User: What is the starting design, and how does it sit on its target?

The target is a sequence from Retrovirus-related Pol polyprotein from transposon TNT 1-94, from Pentapetalae: MSSYKFDIDKFNGSNDFTLWKLKMKAVLVHQGCAAALEAADKLRITMTDDEKKAMLEKAHSLILLSLTDEVLREVSEETTAAGMWKMLEDKFP

The starting antibody Fv: VH: EVKLEESGGGLVQPGGSMKLSCAASGFTDNIREMDWVRQSPEKGLEWVAEIQYYLGIAAIHYAESVKGRFTVSRDDSKSSVYLQMNSLRAEDTGIYYCSGDYFPYWGQGTLVTVSA VL: QVVLTQSPGIMSASPGEKVTITCSASSSVSRIYWFQQKPGTSPKLWIYSTSNLMSGVPARFRGSGSGTSYSLTISRMEAEDAATYYCQQYSNYQFTFGGGTKLEIK

This is the structural model for those sequences.
């Protein structure tokens, strides 16, 4: 099984959050799961429930893996990509 | 109801240029992806290009047969997507459709004829 | 890129016959989409994600398959089913269509 690797620095709480967000958005677009950060009712009508679940879980995992352990501890209660993203924005303005 | 309408087709000589438009109306706020697809008797349906727009980021992809010659763009203020076609060849002849949201919505098509 | 080969290219069926159209991929794909097109009209998305019928598609249609082998089946041919059917896939940022199967009514 092969996966694409994306070489972005993890967000550690001190590095450039705005730049990290831009790079993370680009990763999500490239991986086909950017819709996870938009409203749930904006998903395309031809997406099955299993496809929606897989896309949402992929986005959550990509964001999670792009955080240092310290930052992840601050947002780990969020089980969705959108929730985790919003919590990061709230904690690191 | 989402409606898509292509325009701008016509007769053009090989090596020429032409710009197609796809105007969207209806509940277009839900559409984050548009494609150009062309059709000829010889090749059937052939995908040409895609534009996605998520999170303020455009992602654009082209079929190999048109890469470097065709450019897709969008204008949100007019709810429109465009296909700029340069260095046109006879094999680019066909009906050009725009399609939205990964293909449930289609326009009626516009005919492009590339002939000397 | 992935090449989709449809078989047959043209076929006829009598009312009530079972129809099977195949779509073969040159390499494994995750899913196939099917389009129906009648003369003088735009293609219509008919079946999405291999087996899911679009709204308004009669229950006599079925999509199936995995890997490199997919099919569209009509359990009992009706005159309105006469059309050209195209399969399609997406991989590596490329959509590709099969060459089409023209289905005629006898």
């Amino acid at each position: 099984m092969s996966s694409y690797k994306f070489d972005i620095d993890k967000f550690n709480g001190s590095n450039d959050f705005t730049l990290w967000k831009l790079k993370m958005k680009a990763v999500l677009v490239h991986q086909g799961c950017a819709a996870a950060l938009e409203a749930a009712d904006k998903l395309r009508i031809t997406m099955t429930d299993d496809e929606k679940k897989a896309m949402l879980e992929k986005a959550h995992s990509l964001i999670l893996l792009s955080l240092t352990d310290e930052v992840l501890r601050e947002v780990s209660e969020e089980t969705t990509a959108a929730g985790m993203w919003k919590m990061l924005e709230d904690k690191f303005p | 109801e989402v409606k898509l309408e292509e325009s701008g087709g016509g007769l053009v000589q090989p090596g020429g240029s032409m710009k197609l438009s796809c105007a969207a109306s209806g509940f277009t706020d839900n559409i984050r992806e548009m494609d150009w697809v062309r059709q000829s008797p010889e090749k059937g349906l052939e995908w040409v290009a895609e534009i996605q727009y998520y999170l303020g980021i455009a992602a654009i992809h082209y079929a190999e047969s048109v890469k470097g010659r065709f450019t897709v763009s969008r204008d949100d203020s007019k709810s429109s997507v465009y296909l700029q076609m340069n260095s046109l060849r006879a094999e680019d002849t066909g009906i050009y459709y725009c399609s939205g949201d990964y293909f449930p919505y289609w326009g009626q098509g516009t005919l492009v004829t590339v002939s000397a | 890129q992935v090449v989709l080969t449809q078989s047959p290219g043209i076929m006829s069926a009598s009312p009530g016959e079972k129809v099977t159209i195949t779509c073969s991929a040159s390499s494994s794909v995750s899913r196939i989409y099917w389009f129906q097109q009648k003369p003088g009209t735009s293609p219509k998305l008919w079946i999405y994600s291999t087996s899911n019928l679009m709204s308004g598609v009669p229950a006599r249609f079925r999509g199936s398959g995995s890997g490199t082998s997919y099919s569209l089946t009509i359990s009992r041919m009706e005159a309105e089913d006469a059309a050209t059917y195209y399969c399609q896939q997406y991989s590596n940022y490329q959509f590709t269509f099969g060459g089409g199967t023209k289905l005629e009514i006898k």

Expert: The structures and binding effects described here all come from computation, not experiment. Numbering is sequential along each chain.

VH CDR-H2 lies against a helical patch, with Y54, L55 and I57 covering target K25, A26, V29, A34, A35 and L37. VH R32 forms a salt bridge with target E38, and CDR-H3 rests on target loop residues R44 and I45. In VL, R31 and S49 engage target E51, Y48 and M54 touch T46, and Y93 hydrogen-bonds to H30.

User: What happens with VH Y54N and VL Y48R?

Expert: Predicted affinity is far lower. The tyrosines cover target A34, A35 and T46, and without them the antibody has no reliable placement. Losing aromatic packing may be the cause, but neither substitution is isolated.

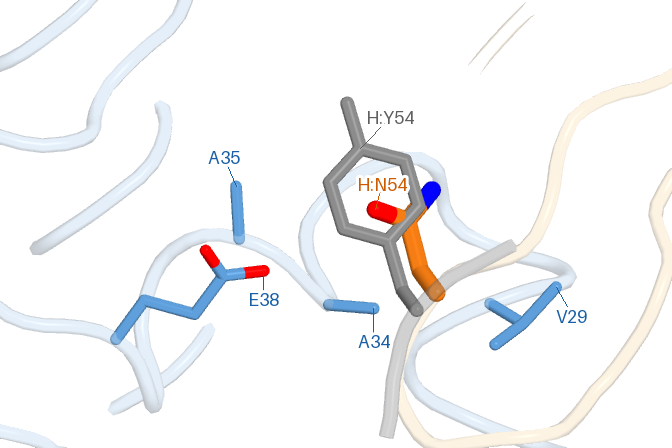
VH Y54N near target V29, A34, A35 and E38, with the old side chain gray, the new one orange and target residues blue. Each close-up shows one of several predicted models, with close polar atoms joined by dashes; the text counts only contacts that most of the models share.

User: And VL Y93N?

Expert: It is predicted to be harmless, though no gain, so the start remains the working design. The tyrosine packs against target H30 and hydrogen-bonds to its side chain and backbone, while the shorter asparagine makes no lasting contact. Those interactions apparently contribute little.

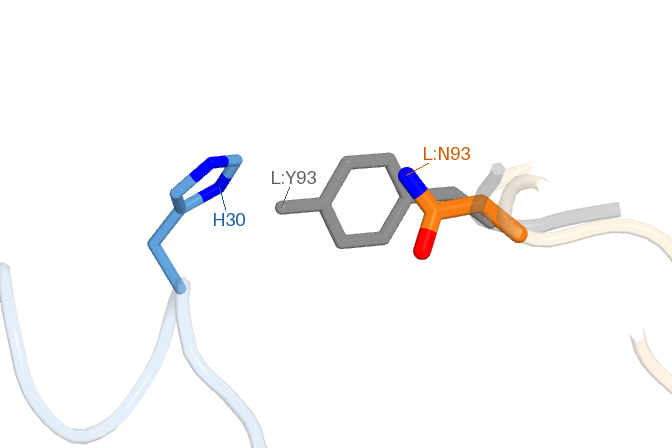
VL Y93N beside target H30.

User: What about VH D29I with VL Y33T?

Expert: The pair is predicted to impair binding severely, leaving the pose uncertain. VH D29 only grazes target K42, and VL Y33 only grazes E51, so these contacts do not explain the loss.

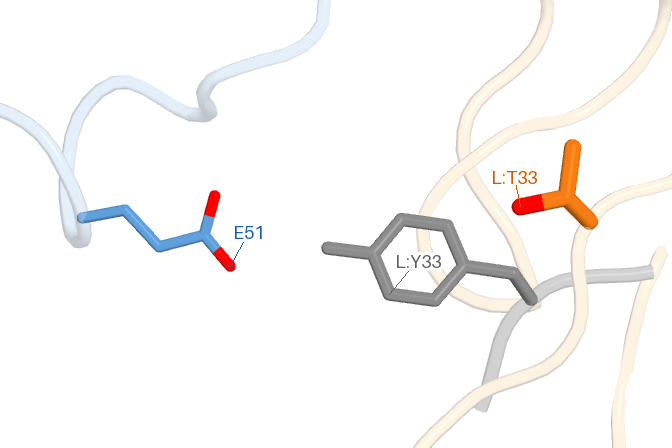
VL Y33T beside target E51.

User: How do VH D101G and Y102R fare?

Expert: This variant is predicted to bind more tightly and becomes the working design. Both old residues pack on target R44. Now VH G101 just brushes R44 and T46, while VH R102 packs on R44 despite their like charges. VH E33 gains packing and a salt bridge with R44, and VL Y93 loses its packing on H30. Removing the aspartate may let R44 reach E33, though the credit belongs to the pair.

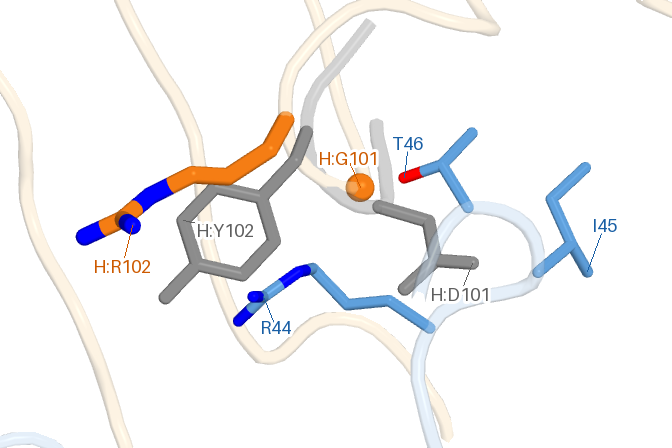
VH D101G and Y102R with target R44, I45 and T46.

User: Next, VH N30W and R102Q?

Expert: Predicted affinity is lower, so both are dropped. VH N30 lightly touches target K42, whereas tryptophan finds no stable contact. VH Q102 still packs on R44 and removes the like-charge pairing, but any benefit from that fails to carry the pair.

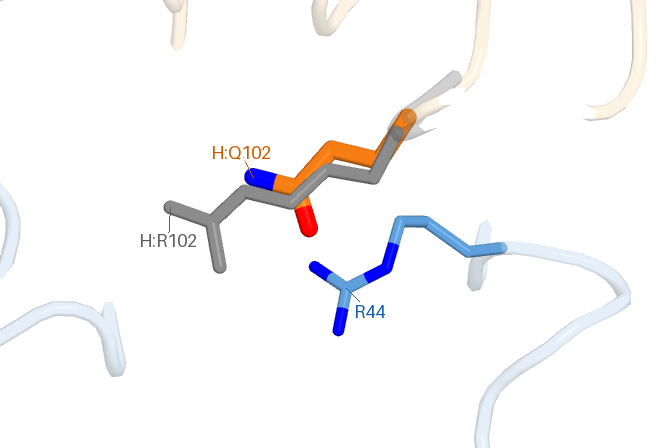
VH R102Q beside target R44.

User: What do VH Y54I and VL Y48K do?

Expert: They are predicted to destabilize the complex greatly. VH Y54 now covers target A34, A35 and E38, and VL Y48 lies on T46. Replacing both again leaves no dependable pose, and the blame cannot be divided.

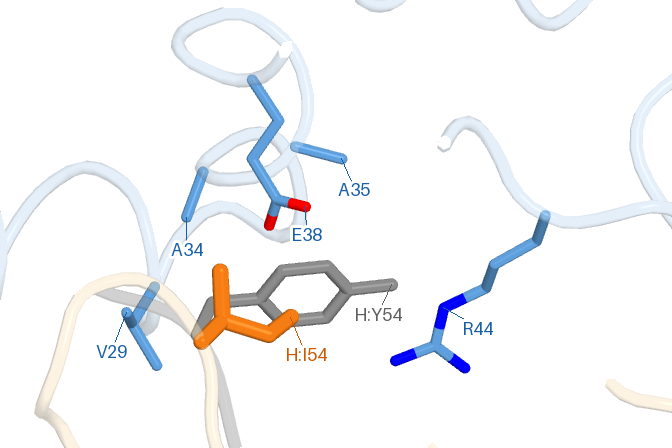
VH Y54I with target V29, A34, A35, E38 and R44.

User: And VH Y54R by itself?

Expert: It is predicted to improve binding and joins the working design. Arginine gives up the tyrosine's contact with target A35 but still packs on A34 and E38. It adds a salt bridge to E38 and a hydrogen bond to the K42 backbone, while VH R32 gains packing on K42. A long side chain with a positive tip seems to suit this spot, where small hydrophobic residues border an acid.

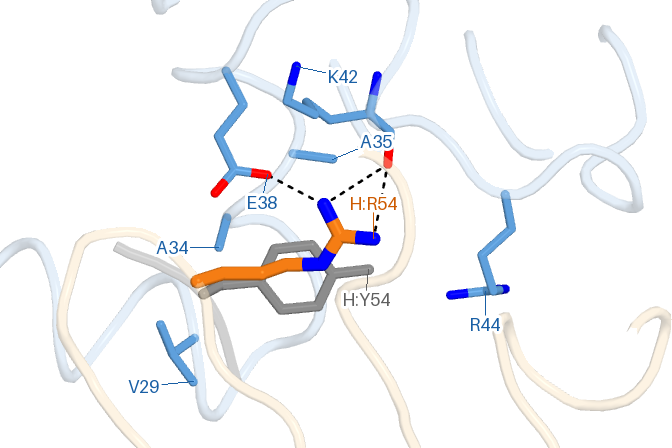
VH Y54R with target V29, A34, A35, E38, K42 and R44.

User: What follows from VH R32Q with L55I?

Expert: Binding is predicted to be much weaker, with no trustworthy pose. VH R32 packs on target K42, close to its positive charge. VH L55 fits among K25, A34, L37 and E38, and its backbone hydrogen-bonds to E38. Isoleucine branches nearer the backbone and may fit poorly, but the glutamine could also be responsible.

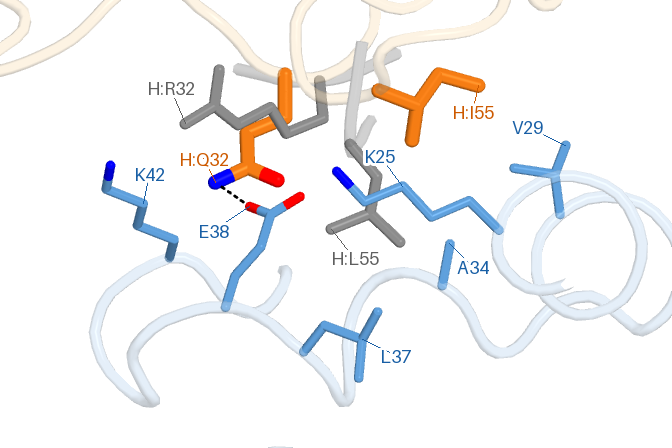
VH L55I and R32Q with target K25, V29, A34, L37, E38 and K42.

User: How about VH R102D and Y105R?

Expert: This step is predicted to be very harmful. VH D102 replaces a like charge beside target R44 and packs on R44 and T46, which looks favorable. VH R105 loses the tyrosine's faint contact with I45. These changes do not account for so large a drop.

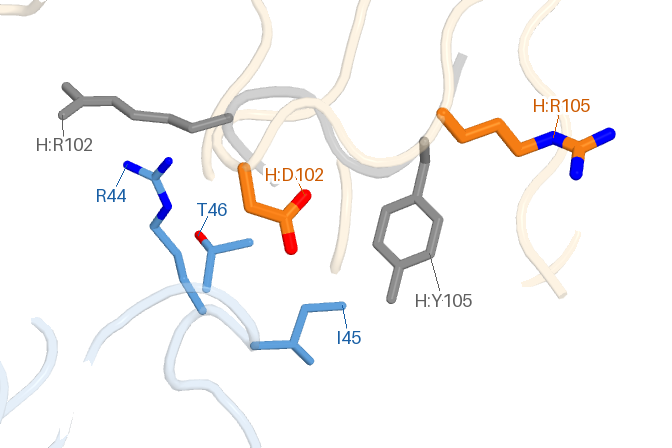
VH R102D and Y105R with target R44, I45 and T46.

User: And VH L55P with Y105N?

Expert: Predicted affinity falls sharply, and the model cannot place the antibody with confidence. Proline lacks leucine's reach toward target K25, A34 and L37, and has no backbone NH to offer E38. That is a plausible cause, although VH Y105, at the edge of I45, changes too.

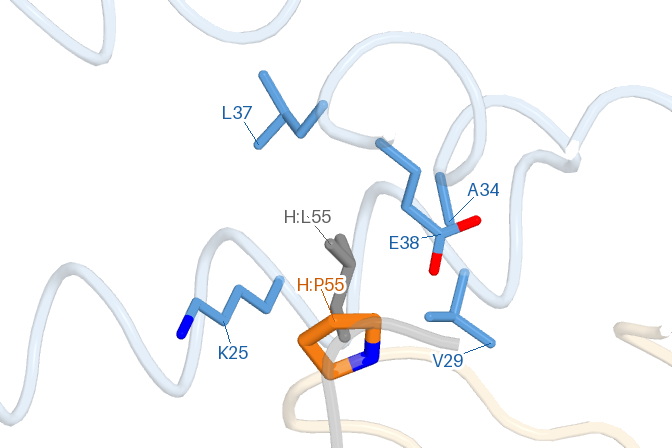
VH L55P, overlaid on the earlier design's pose, with target K25, V29, A34, L37 and E38.

User: What does VH R54T do?

Expert: It is predicted to impair binding greatly. Threonine only skims target V29, A34 and E38, losing arginine's salt bridge and its hydrogen bond to the K42 backbone. VH R32 takes over that hydrogen bond, but VH L55 loses its own to E38. Since tyrosine and arginine both pack here, reach probably matters as well as charge.

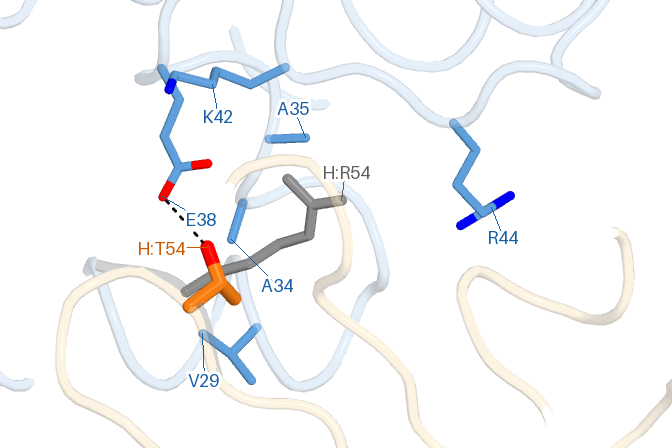
VH R54T with target V29, A34, A35, E38, K42 and R44.

User: What about VH D29S and R32K?

Expert: Together they are predicted to stabilize the complex, and both enter the working design. VH S29 brushes target D41 as well as the K42 that aspartate grazed. VH K32 keeps the packing on K42 without arginine's close like-charge approach. Elsewhere, VL Y48 gains target T48 and VH I57 loses A26. Reduced repulsion near D41 and K42 may explain the gain, but neither substitution is tested alone.

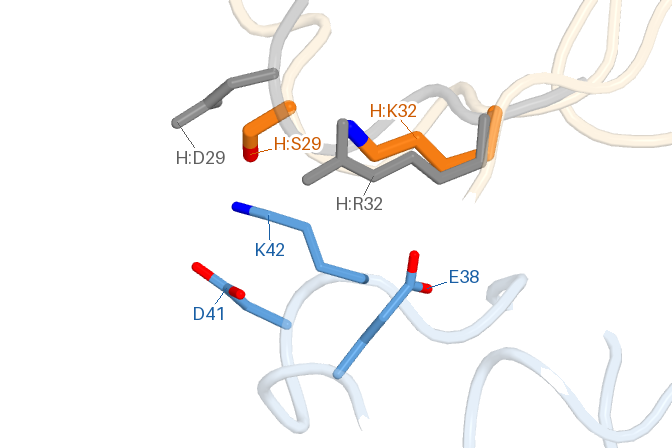
VH R32K and D29S with target E38, D41 and K42.

User: How do VH E33V and G101N fare?

Expert: The variant is predicted to bind far more weakly, and its pose is unresolved. Valine cannot reproduce the salt bridge from VH E33 to target R44, and asparagine adds bulk where glycine just meets R44 and T46. Either could matter.

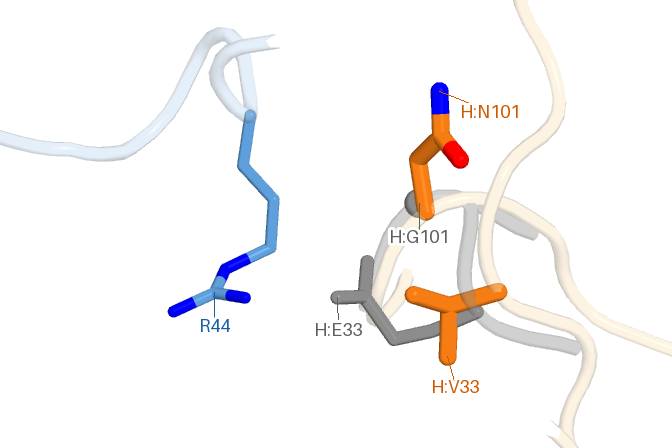
VH E33V and G101N, overlaid on the earlier design's pose, beside target R44.

User: And VH E33H with A59V?

Expert: They are predicted to be very harmful, again with no reliable placement. Histidine lacks the negative charge that pairs VH E33 with target R44, while VH A59 only grazes V29. Both steps that remove E33 point to its salt bridge, though each includes another substitution.

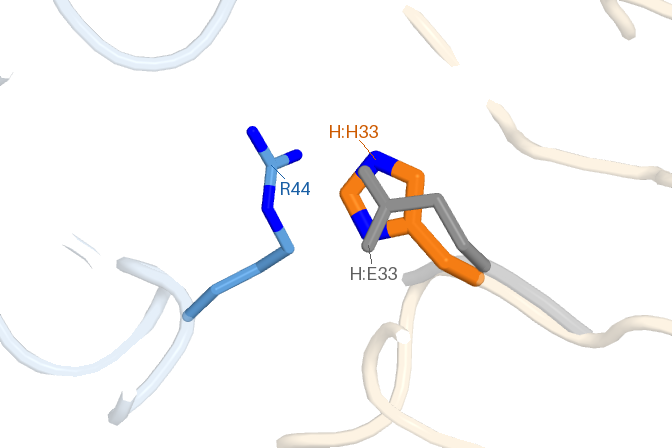
VH E33H, overlaid on the earlier design's pose, beside target R44.

User: What about VH G101A alone?

Expert: Predicted affinity is lower, so glycine stays. Alanine keeps the faint contact with target R44 and loses the one with T46. So small a contact change suggests that CDR-H3 benefits from glycine's size or backbone freedom.

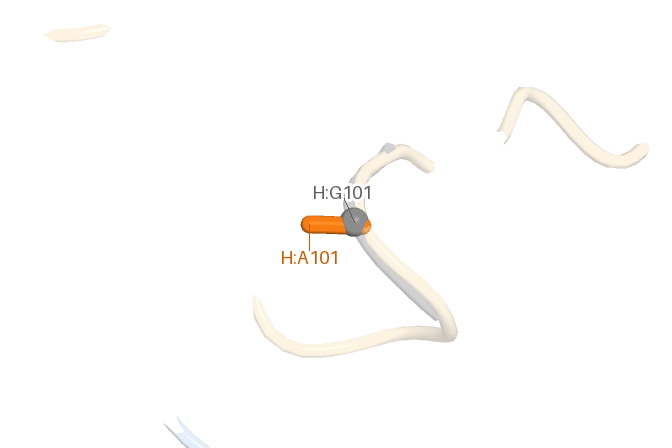
VH G101A, with no target residue near enough to be drawn.

User: And VH S29G?

Expert: It is predicted to impair binding, so serine stays. Glycine still skims target K42 but loses D41, while VH N30 gains a hydrogen bond to K42. The contacts offer no clear explanation, though a more flexible CDR-H1 may be costly.

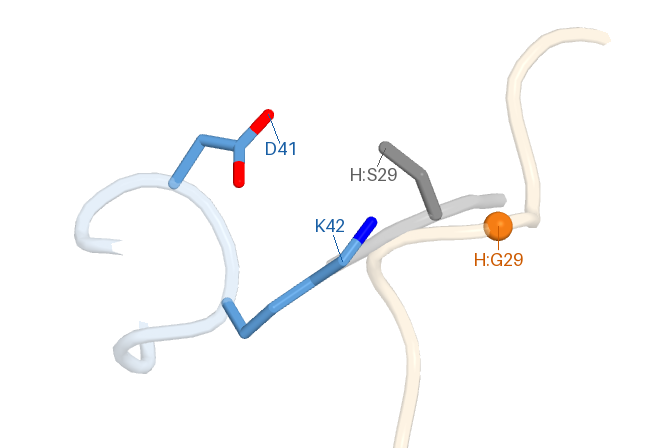
VH S29G with target D41 and K42.

User: Which design is best overall?

Expert: The working design, with VH D29S, R32K, Y54R, D101G and Y102R and an unchanged VL. Its predicted affinity is far higher than the starting design's, and its interface is modelled with confidence.

Its sequence: VH: EVKLEESGGGLVQPGGSMKLSCAASGFTSNIKEMDWVRQSPEKGLEWVAEIQYRLGIAAIHYAESVKGRFTVSRDDSKSSVYLQMNSLRAEDTGIYYCSGGRFPYWGQGTLVTVSA VL: QVVLTQSPGIMSASPGEKVTITCSASSSVSRIYWFQQKPGTSPKLWIYSTSNLMSGVPARFRGSGSGTSYSLTISRMEAEDAATYYCQQYSNYQFTFGGGTKLEIK

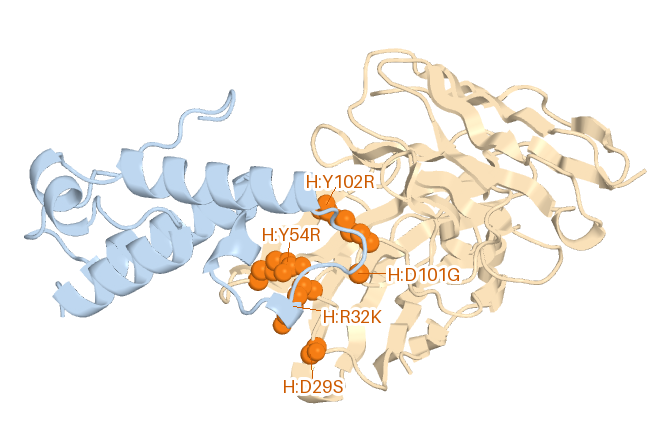
The whole final complex, with the target pale blue, the binder pale orange and side chains that differ from the start as orange spheres.

User: What does this target want from a binder?

Expert: The predictions favor a long, positive side chain at VH 54 to reach target E38 and the K42 backbone, and glycine at VH 101. Less directly, they favor an acid at VH 33 for target R44 and leucine at VH 55 against K25, A34 and L37. VH R102 is carried forward despite the like charge of R44, as are VH S29 and K32 near D41 and K42, though each arrives in a pair.

VL Y48 on target T46 and T48 looks worth keeping, and VL R31 and S49 hold E51 but are untested. VL Y93 appears replaceable. The predictions argue against a short side chain at VH 54, even a methyl at VH 101 and glycine at VH 29, and more tentatively against disturbing VH E33, L55 or Y105.